Fitting a minibinder to an Imm33-like domain

How can a small helical protein cover a surface that is partly oily and partly charged? This site, on an Imm33-like domain-containing protein from Gammaproteobacteria, sets aromatic and aliphatic side chains among loops rich in acids. Burying the former is generally favorable, while burying the latter costs water contacts that need replacing.

Target sequence: MTKEQILLCEKYSTEYYGIDFDQKVGIALQTLESEPLHALRHVDEKGTSGWFIWGGEFKDDSEFFQSLCGVHLHKYCPHILKYLALKPGYRIMIDRKGFEDIWFDNELIS

Starting binder, 90 residues: MTRAERLAQKIKSNFPSLRELLPEFLQVLKDNGVSLSGLSDEDAFDKIMAQRFNFRMIVSGGLKESPKRREARKAIAKGENPAAAKKKKQ

Predicted complex (target, then binder):
């Protein structure tokens, strides 16, 4: 649990759900130089946090997402970390200039 | 038990959310040429895990994007002000 994750949840008046960084995320590593950065969280299950992370445009490609253990995220996508305590159902779109759009999508958890 | 059967059982036990979609999931793997040749069962499962992320994004069909968010995304990609794009979308 980090100070930034707590402050983020307080800023948006939502519960601190948390994340087990030993679980995996889906991440399109080849896209992380593109903006905006996107993330969304499906229901977490054994071994997966439910998070999907990419930059720029989503692509319908069988190799778009890779599986990454969350302990390594800080090396690849440090700017997303403060959002990852948000509960399943949340979607994020951010850039490196201060744009931040966070919303809940019931379809992710149904 | 075949390798396919062992992997299917492992998927069913670890990802209950895929249980009812397992035939579709396996068909997507086949159609996209996902190779498990030469992999141990554990490495094959880890590769299938990565495809699970792809499958969920593909079949959700519900990665919906409002017009405001689409315009903001496009503005950011061009290095433009996303707030200005949102204002234009009145």
């Amino acid at each position: 649990m980090t100070k930034e994750q707590i402050l983020l949840c307080e800023k948006y008046s939502t519960e601190y759900y948390g994340i087990d960084f030993d679980q995996k995320v889906g991440i399109a590593l080849q896209t992380l130089e593109s903006e905006p950065l996107h993330a969304l969280r499906h229901v977490d299950e054994k071994g997966t946090s439910g998070w999907f992370i990419w930059g720029g445009e989503f692509k319908d490609d069988s190799e778009f997402f890779q599986s990454l253990c969350g302990v390594h995220l800080h090396k690849y996508c440090p700017h997303i970390l403060k959002y990852l305590a948000l509960k399943p159902g949340y979607r994020i779109m951010i850039d490196r200039k201060g744009f931040e759009d966070i919303w809940f999508d019931n379809e992710l958890i149904s | 038990m075949t390798r396919a059967e062992r992997l299917a059982q492992k998927i069913k036990s670890n990802f209950p959310s895929l249980r009812e979609l397992l035939p579709e999931f396996l068909q997507v793997l086949k159609d996209n040429g996902v190779s498990l040749s030469g992999l141990s069962d554990e490495d094959a499962f880890d590769k299938i895990m990565a495809q699970r992320f792809n499958f969920r994004m593909i079949v959700s069909g519900g990665l919906k994007e409002s017009p405001k968010r689409r315009e903001a995304r496009k503005a950011i990609a061009k290095g433009e002000n996303p707030a200005a794009a949102k204002k234009k979308k009145q």

All structures and affinities here are computed predictions, not laboratory measurements. Each mutant is made from and compared with the reference, the best design so far, which is initially the starting binder. Edits always name binder residues.

Problem. What does M57P, in helix 3, do?

Solution. Predicted affinity decreases, and the reference stays. M57 lies against target L40, F52, W54, F58 and F65. Proline loses W54, and the binder shifts its pose. A short ring with no backbone NH probably both fills this hydrophobic patch poorly and strains the helix.

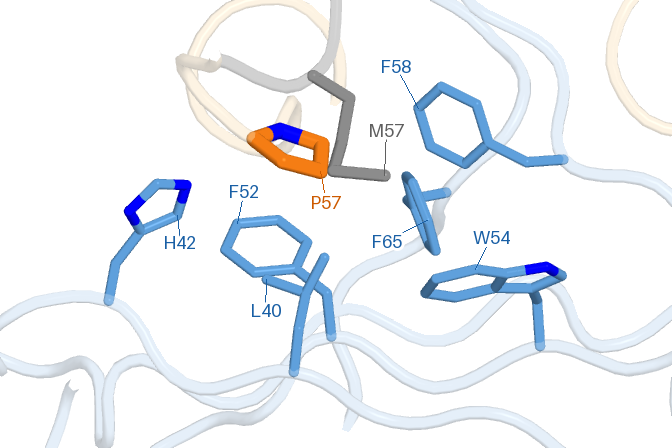
M57P near target L40, F52, W54, F58 and F65, with the old side chain gray, the new one orange and target residues blue. Here and below, any dashes link polar atoms that lie close in one sampled model; the text follows the consensus of the predictions, so the two can differ.

Problem. How do Q51E, F53M and N54S, all in helix 3, fare together?

Solution. They lower predicted affinity and are dropped. E51 still hydrogen-bonds to target S62, but M53 keeps only target G26 and F52, giving up V25, F65 and S67. S54 loses the asparagine's hydrogen bonds to the backbone of target S62 and F65. Either loss could outweigh a new contact between binder I58 and target D60.

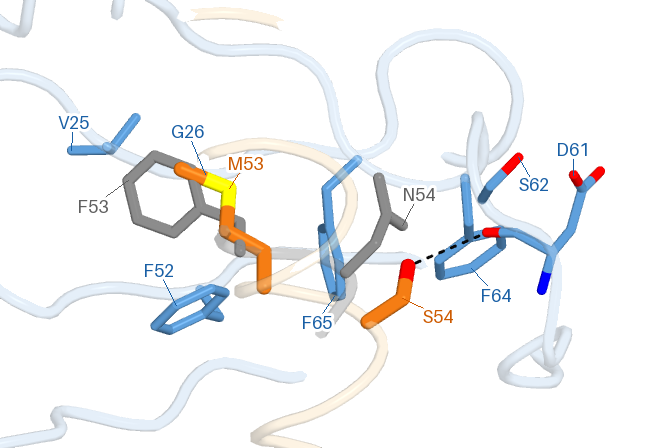
F53M and N54S near target V25, G26, F52, S62 and F65.

Problem. What follows from F53L and I58T in helix 3, with R73L in helix 4?

Solution. Predicted affinity decreases sharply, so the reference stands. The mutant cannot be placed reliably, leaving its contacts unknown. In the reference, F53 occupies the patch around target F52, I58 grazes target D60, and R73 touches target P36 and H38 and pairs with E57. No single edit can be blamed.

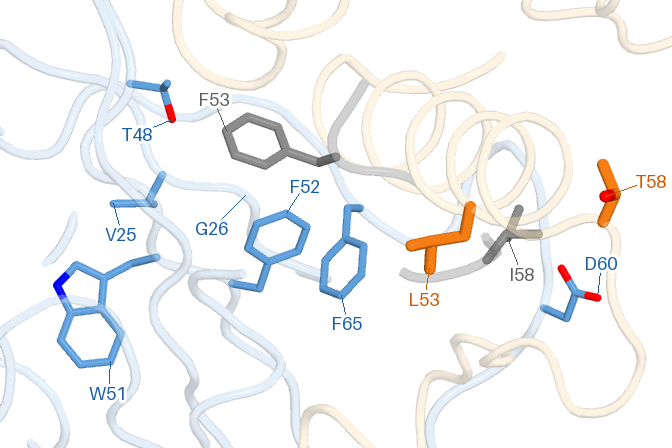
F53L and I58T, with the mutant laid onto the reference pose, near target V25, G26, F52 and D60.

Problem. What is the effect of N32S, in helix 2?

Solution. Predicted affinity is essentially unchanged, and the edit is not kept. The shorter serine nearly loses touch with target S62, while binder F53 picks up target T48. The asparagine's contact seems to contribute little.

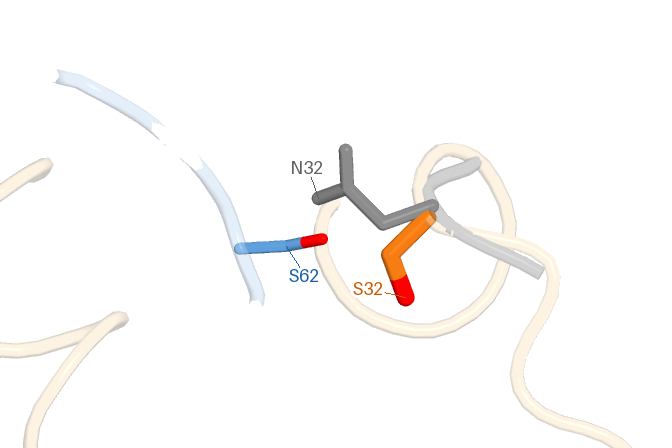
N32S beside target S62.

Problem. What does F53L, in helix 3, do alone?

Solution. Predicted affinity stays about level, and the reference keeps F53. In a changed pose, leucine leaves target V25, G26 and S67, retains F52 and F65, and reaches L40, W54 and F58, the patch M57 occupies in the reference. An aromatic ring thus appears dispensable, and the earlier triple mutant's decline probably involves I58T or R73L.

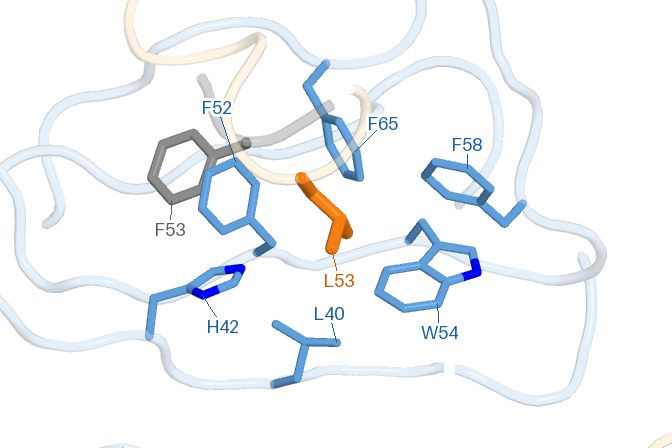
F53L, with the old binder laid onto the new pose, near target L40, F52, W54, F58 and F65.

Problem. How does the binder respond to I76Y, in helix 4?

Solution. Its predicted affinity falls, and I76 stays. Isoleucine fits among target E35, P36, D95 and F99, whereas the tyrosine mutant has no dependable placement. The long, rigid ring may be too bulky for this space.

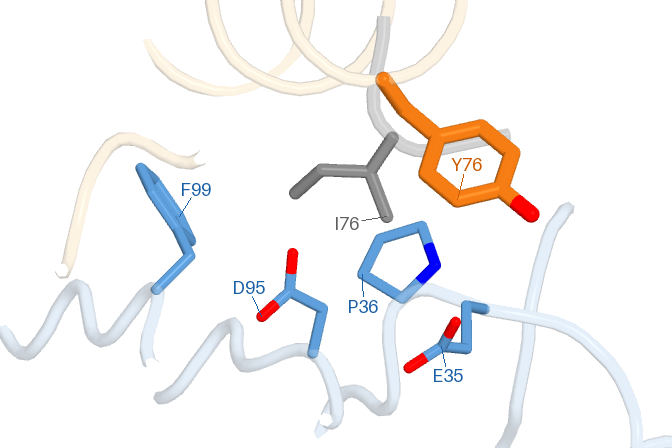
I76Y, with the mutant laid onto the reference pose, near target E35, P36, D95 and F99.

Problem. What happens when R56E reverses a charge in helix 3?

Solution. Predicted affinity increases, and this mutant becomes the reference. Arginine forms a salt bridge with target E45 and rests against F52. Glutamate keeps F52, gives up the bridge, and both touches and hydrogen-bonds to target H42. Elsewhere, binder F15 gains target G47, binder S17 a backbone hydrogen bond to target E45, and binder M49 a contact with target K24, while contacts with target E107 and between binder A72 and target F99 lapse. Removing arginine may let the neighboring residues settle better.

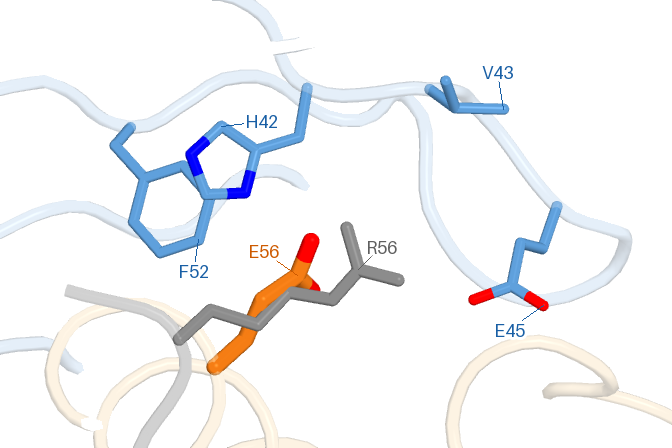
R56E near target H42, V43, E45 and F52.

Problem. What do N14Q in helix 1 and R52Y in helix 3 do together?

Solution. They raise predicted affinity, and both enter the reference. N14 only brushes the target's E45 to G47 loop, whereas Q14 lies against G47 and makes a backbone-to-backbone hydrogen bond with it. Y52 replaces a salt bridge to target E45 with a hydrogen bond. A closer fit to this loop may explain the gain, though neither edit is tested alone.

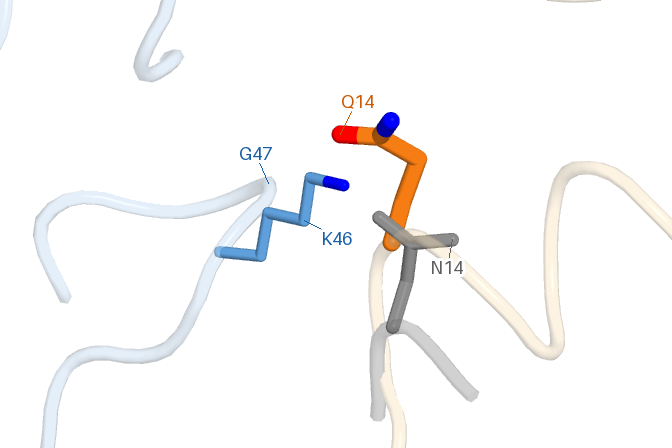
N14Q beside target K46 and G47.

Problem. What comes of the loop edits S35D and S66T, with E56R in helix 3?

Solution. A decrease in predicted affinity leaves the reference as it is. Binder positions 35 and 66 have no lasting target contact before or after. R56 restores the salt bridge to target E45 and touches H42 and F52, trading the H42 hydrogen bond for one to the V43 backbone. These contacts look favorable, yet the result agrees with the earlier gain on removing arginine. Indirect effects of the loop edits remain possible.

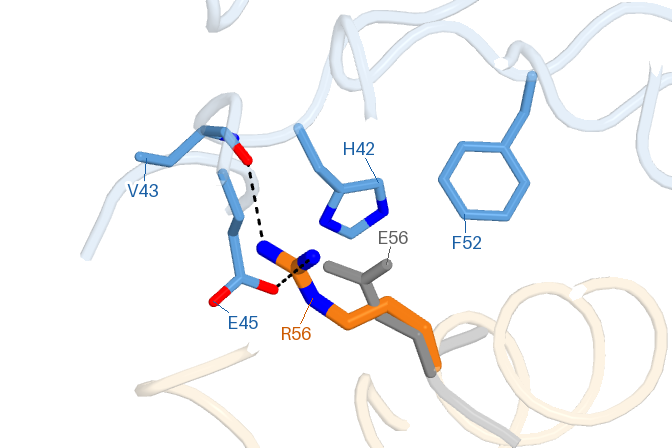
E56R near target H42, V43, E45 and F52.

Problem. How do P16F and S17A, in the loop after helix 1, combine with R69Y in helix 4?

Solution. Predicted affinity drops steeply, and none is kept. No trustworthy pose emerges. In the reference, P16 touches target E45, S17 hydrogen-bonds to it, and R69 lies across target M93 and W103 while pairing with D101. Alanine lacks serine's hydroxyl and tyrosine lacks arginine's charge, so two separate anchors may suffer at once.

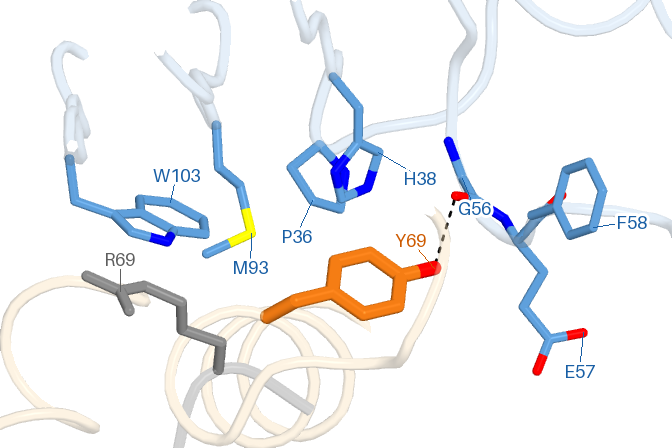
R69Y near target P36, H38, M93 and W103.

Problem. What results from F15M in the loop after helix 1, E56K in helix 3 and I76L in helix 4?

Solution. Predicted affinity increases, and the reference takes all three. M15 keeps phenylalanine's contacts with target E45, G47 and T48. K56 still lies against target H42 and F52, without the hydrogen bond. L76 exchanges target E35 for M93, keeping P36, D95 and F99, and binder G79 gains a backbone hydrogen bond to target K97. Leucine's more hydrophobic surroundings may help, but the credit cannot be divided. Position 56 evidently does not require a negative charge.

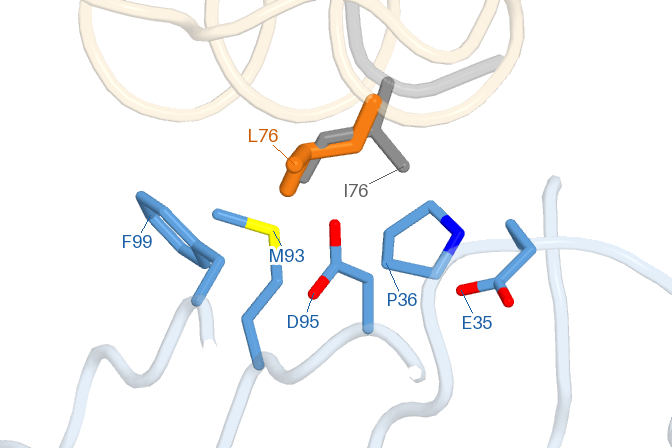
I76L near target E35, P36, M93, D95 and F99.

Problem. What does R69W, in helix 4, do?

Solution. Predicted affinity goes down, so R69 remains. Tryptophan preserves the contacts with target M93 and W103 but loses the salt bridge to D101. Arginine probably suits this spot because it offers both a nonpolar stem and a charged tip, consistent with the decline of the mutant containing R69Y.

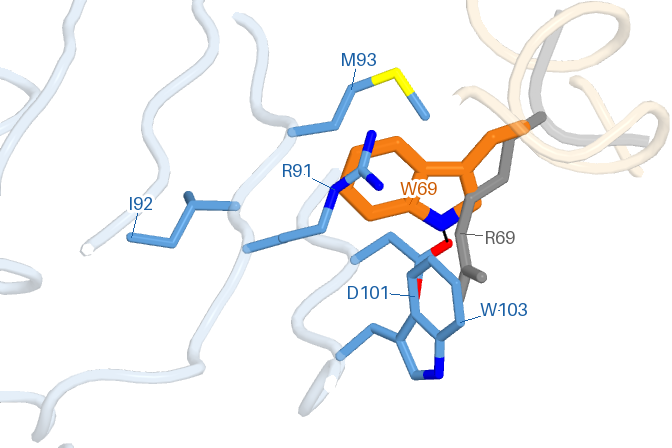
R69W near target M93, D101 and W103.

Problem. How do the loop edit M15F, A77S in helix 4 and P82K in helix 5 fare?

Solution. The set is dropped because predicted affinity decreases. F15 touches the same target residues as methionine, and S77, like alanine, only skims target E35 and P36. K82 loses proline's contact with target F99, and binder K56 loses target H42. These losses may outweigh gains by binder Y52 at target E45 and T48, and by binder N54 at the target F64 backbone.

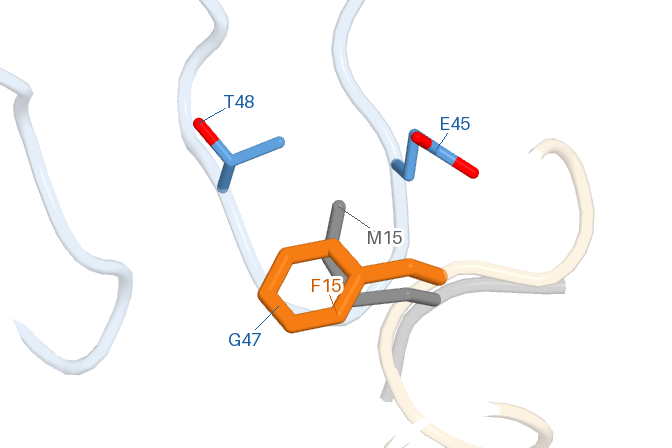
M15F near target E45, G47 and T48.

Problem. What is the effect of F53E, in helix 3?

Solution. There is a large decrease in predicted affinity, and F53 stays. Phenylalanine spans target K24, V25, G26, T48, F52 and S67, while glutamate retains only F52. Since leucine was tolerated in an earlier reference, the likely cost is exchanging hydrophobic bulk for a charge that is hard to bury.

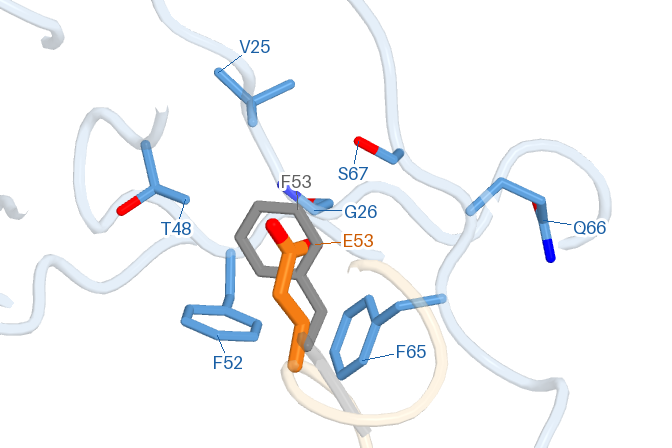
F53E near target V25, G26, T48, F52 and S67.

Problem. What do L63Y, in the loop after helix 3, and R73L, in helix 4, do together?

Solution. They reduce predicted affinity and are not carried forward. Y63 keeps target F58 but loses W54. L73 touches target P36 and H38 just as arginine does. Further along, binder L76 loses target D95, and binder G79 its hydrogen bond to target K97. Either edit might disturb how helix 4 sits.

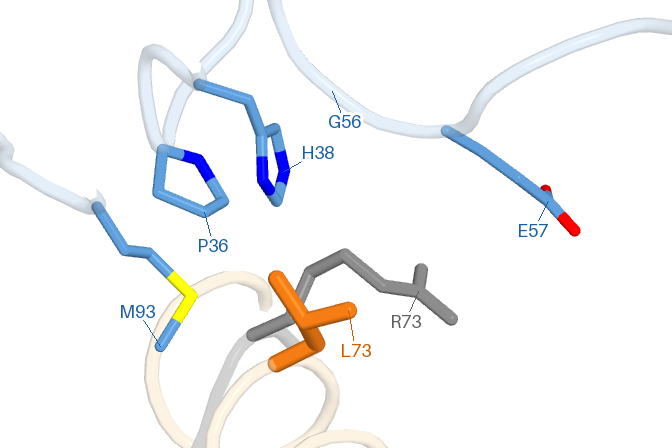
R73L near target P36, H38 and E57.

Problem. What follows from M49F and K56R in helix 3, with P82L in helix 5?

Solution. Predicted affinity decreases, and the reference holds. F49 keeps target K24 and adds S67, R56 keeps target H42 and F52, and L82 keeps target F99. Binder R73 even gains a salt bridge to target E57, and binder A83 reaches target G98 and F99. The contacts do not explain the decline, although arginine at 56 again accompanies one.

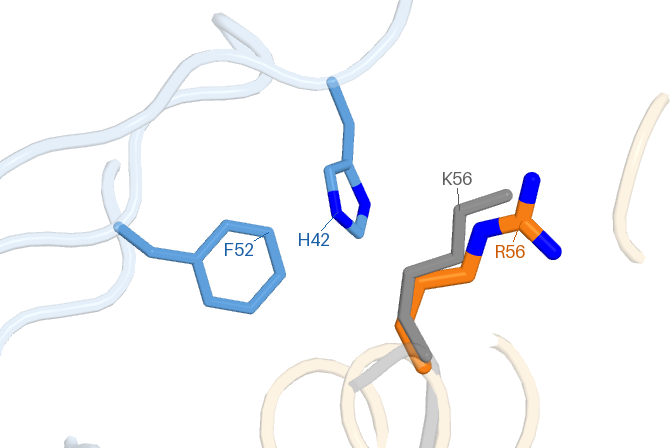
K56R beside target H42 and F52.

Problem. How do S13P in helix 1, R73E in helix 4 and P82F in helix 5 act together?

Solution. Predicted affinity falls a long way, and the reference is retained. P13 comes only lightly against target K46, E73 loses target P36 and H38, and F82 loses target F99. The pose changes, breaking the salt bridge from binder R69 to target D101 and the contact from binder M49 to target K24, although new polar contacts form with target H42, F64 and D105. Repulsion between E73 and target E57 may contribute, as may proline's strain on helix 1.

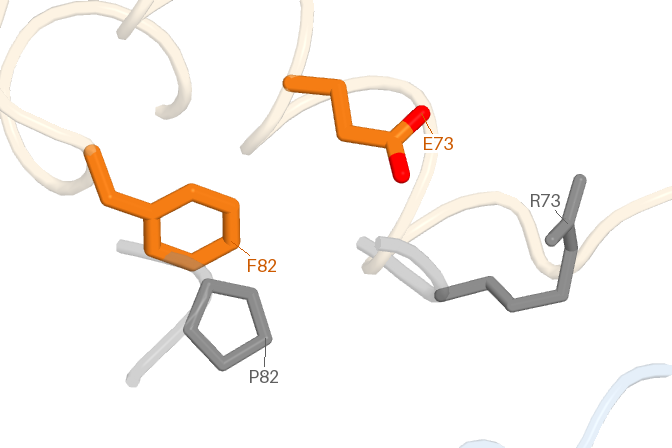
R73E and P82F, with the old binder laid onto the new pose and no target residue close enough to be drawn.

The best design overall is the reference formed by F15M, E56K and I76L. Relative to the start it carries N14Q, F15M, R52Y, R56K and I76L, with much higher predicted affinity and a confidently modelled interface.

Final binder: MTRAERLAQKIKSQMPSLRELLPEFLQVLKDNGVSLSGLSDEDAFDKIMAQYFNFKMIVSGGLKESPKRREARKALAKGENPAAAKKKKQ

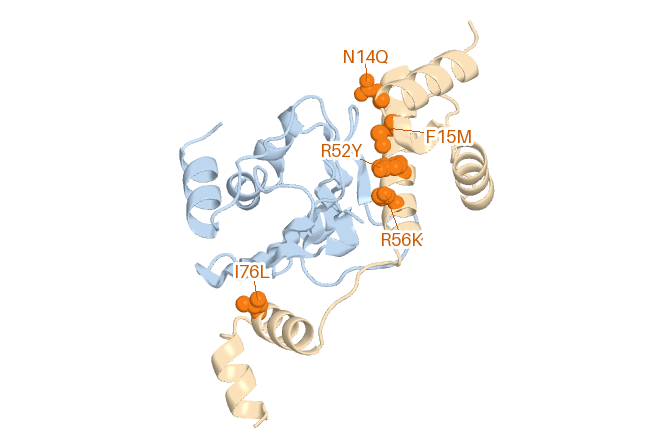
The final complex, with the target pale blue, the binder pale orange and side chains that differ from the start as orange spheres.

Against this target, the predictions favor hydrophobic side chains at binder positions 53 and 57, covering the patch around target F52. Phenylalanine or leucine serves at 53, and methionine at 57. Nearby, the best design has binder N54 bonding to the target backbone, binder L63 against target W54 and F58, and binder Q14, M15 and S17 along the target's E45 to T48 loop. At binder position 56, beside target H42, glutamate and lysine both appear in improved designs, whereas arginine is disfavored despite its possible salt bridge.

On helix 4, the predictions favor arginine at 69 to pair with target D101, and leucine or isoleucine at 76 against target P36 and F99. Binder R73 and P82 are worth keeping, though they are only changed alongside other edits. The clearest things to avoid are glutamate at 53, proline at 57, tryptophan at 69 and tyrosine at 76.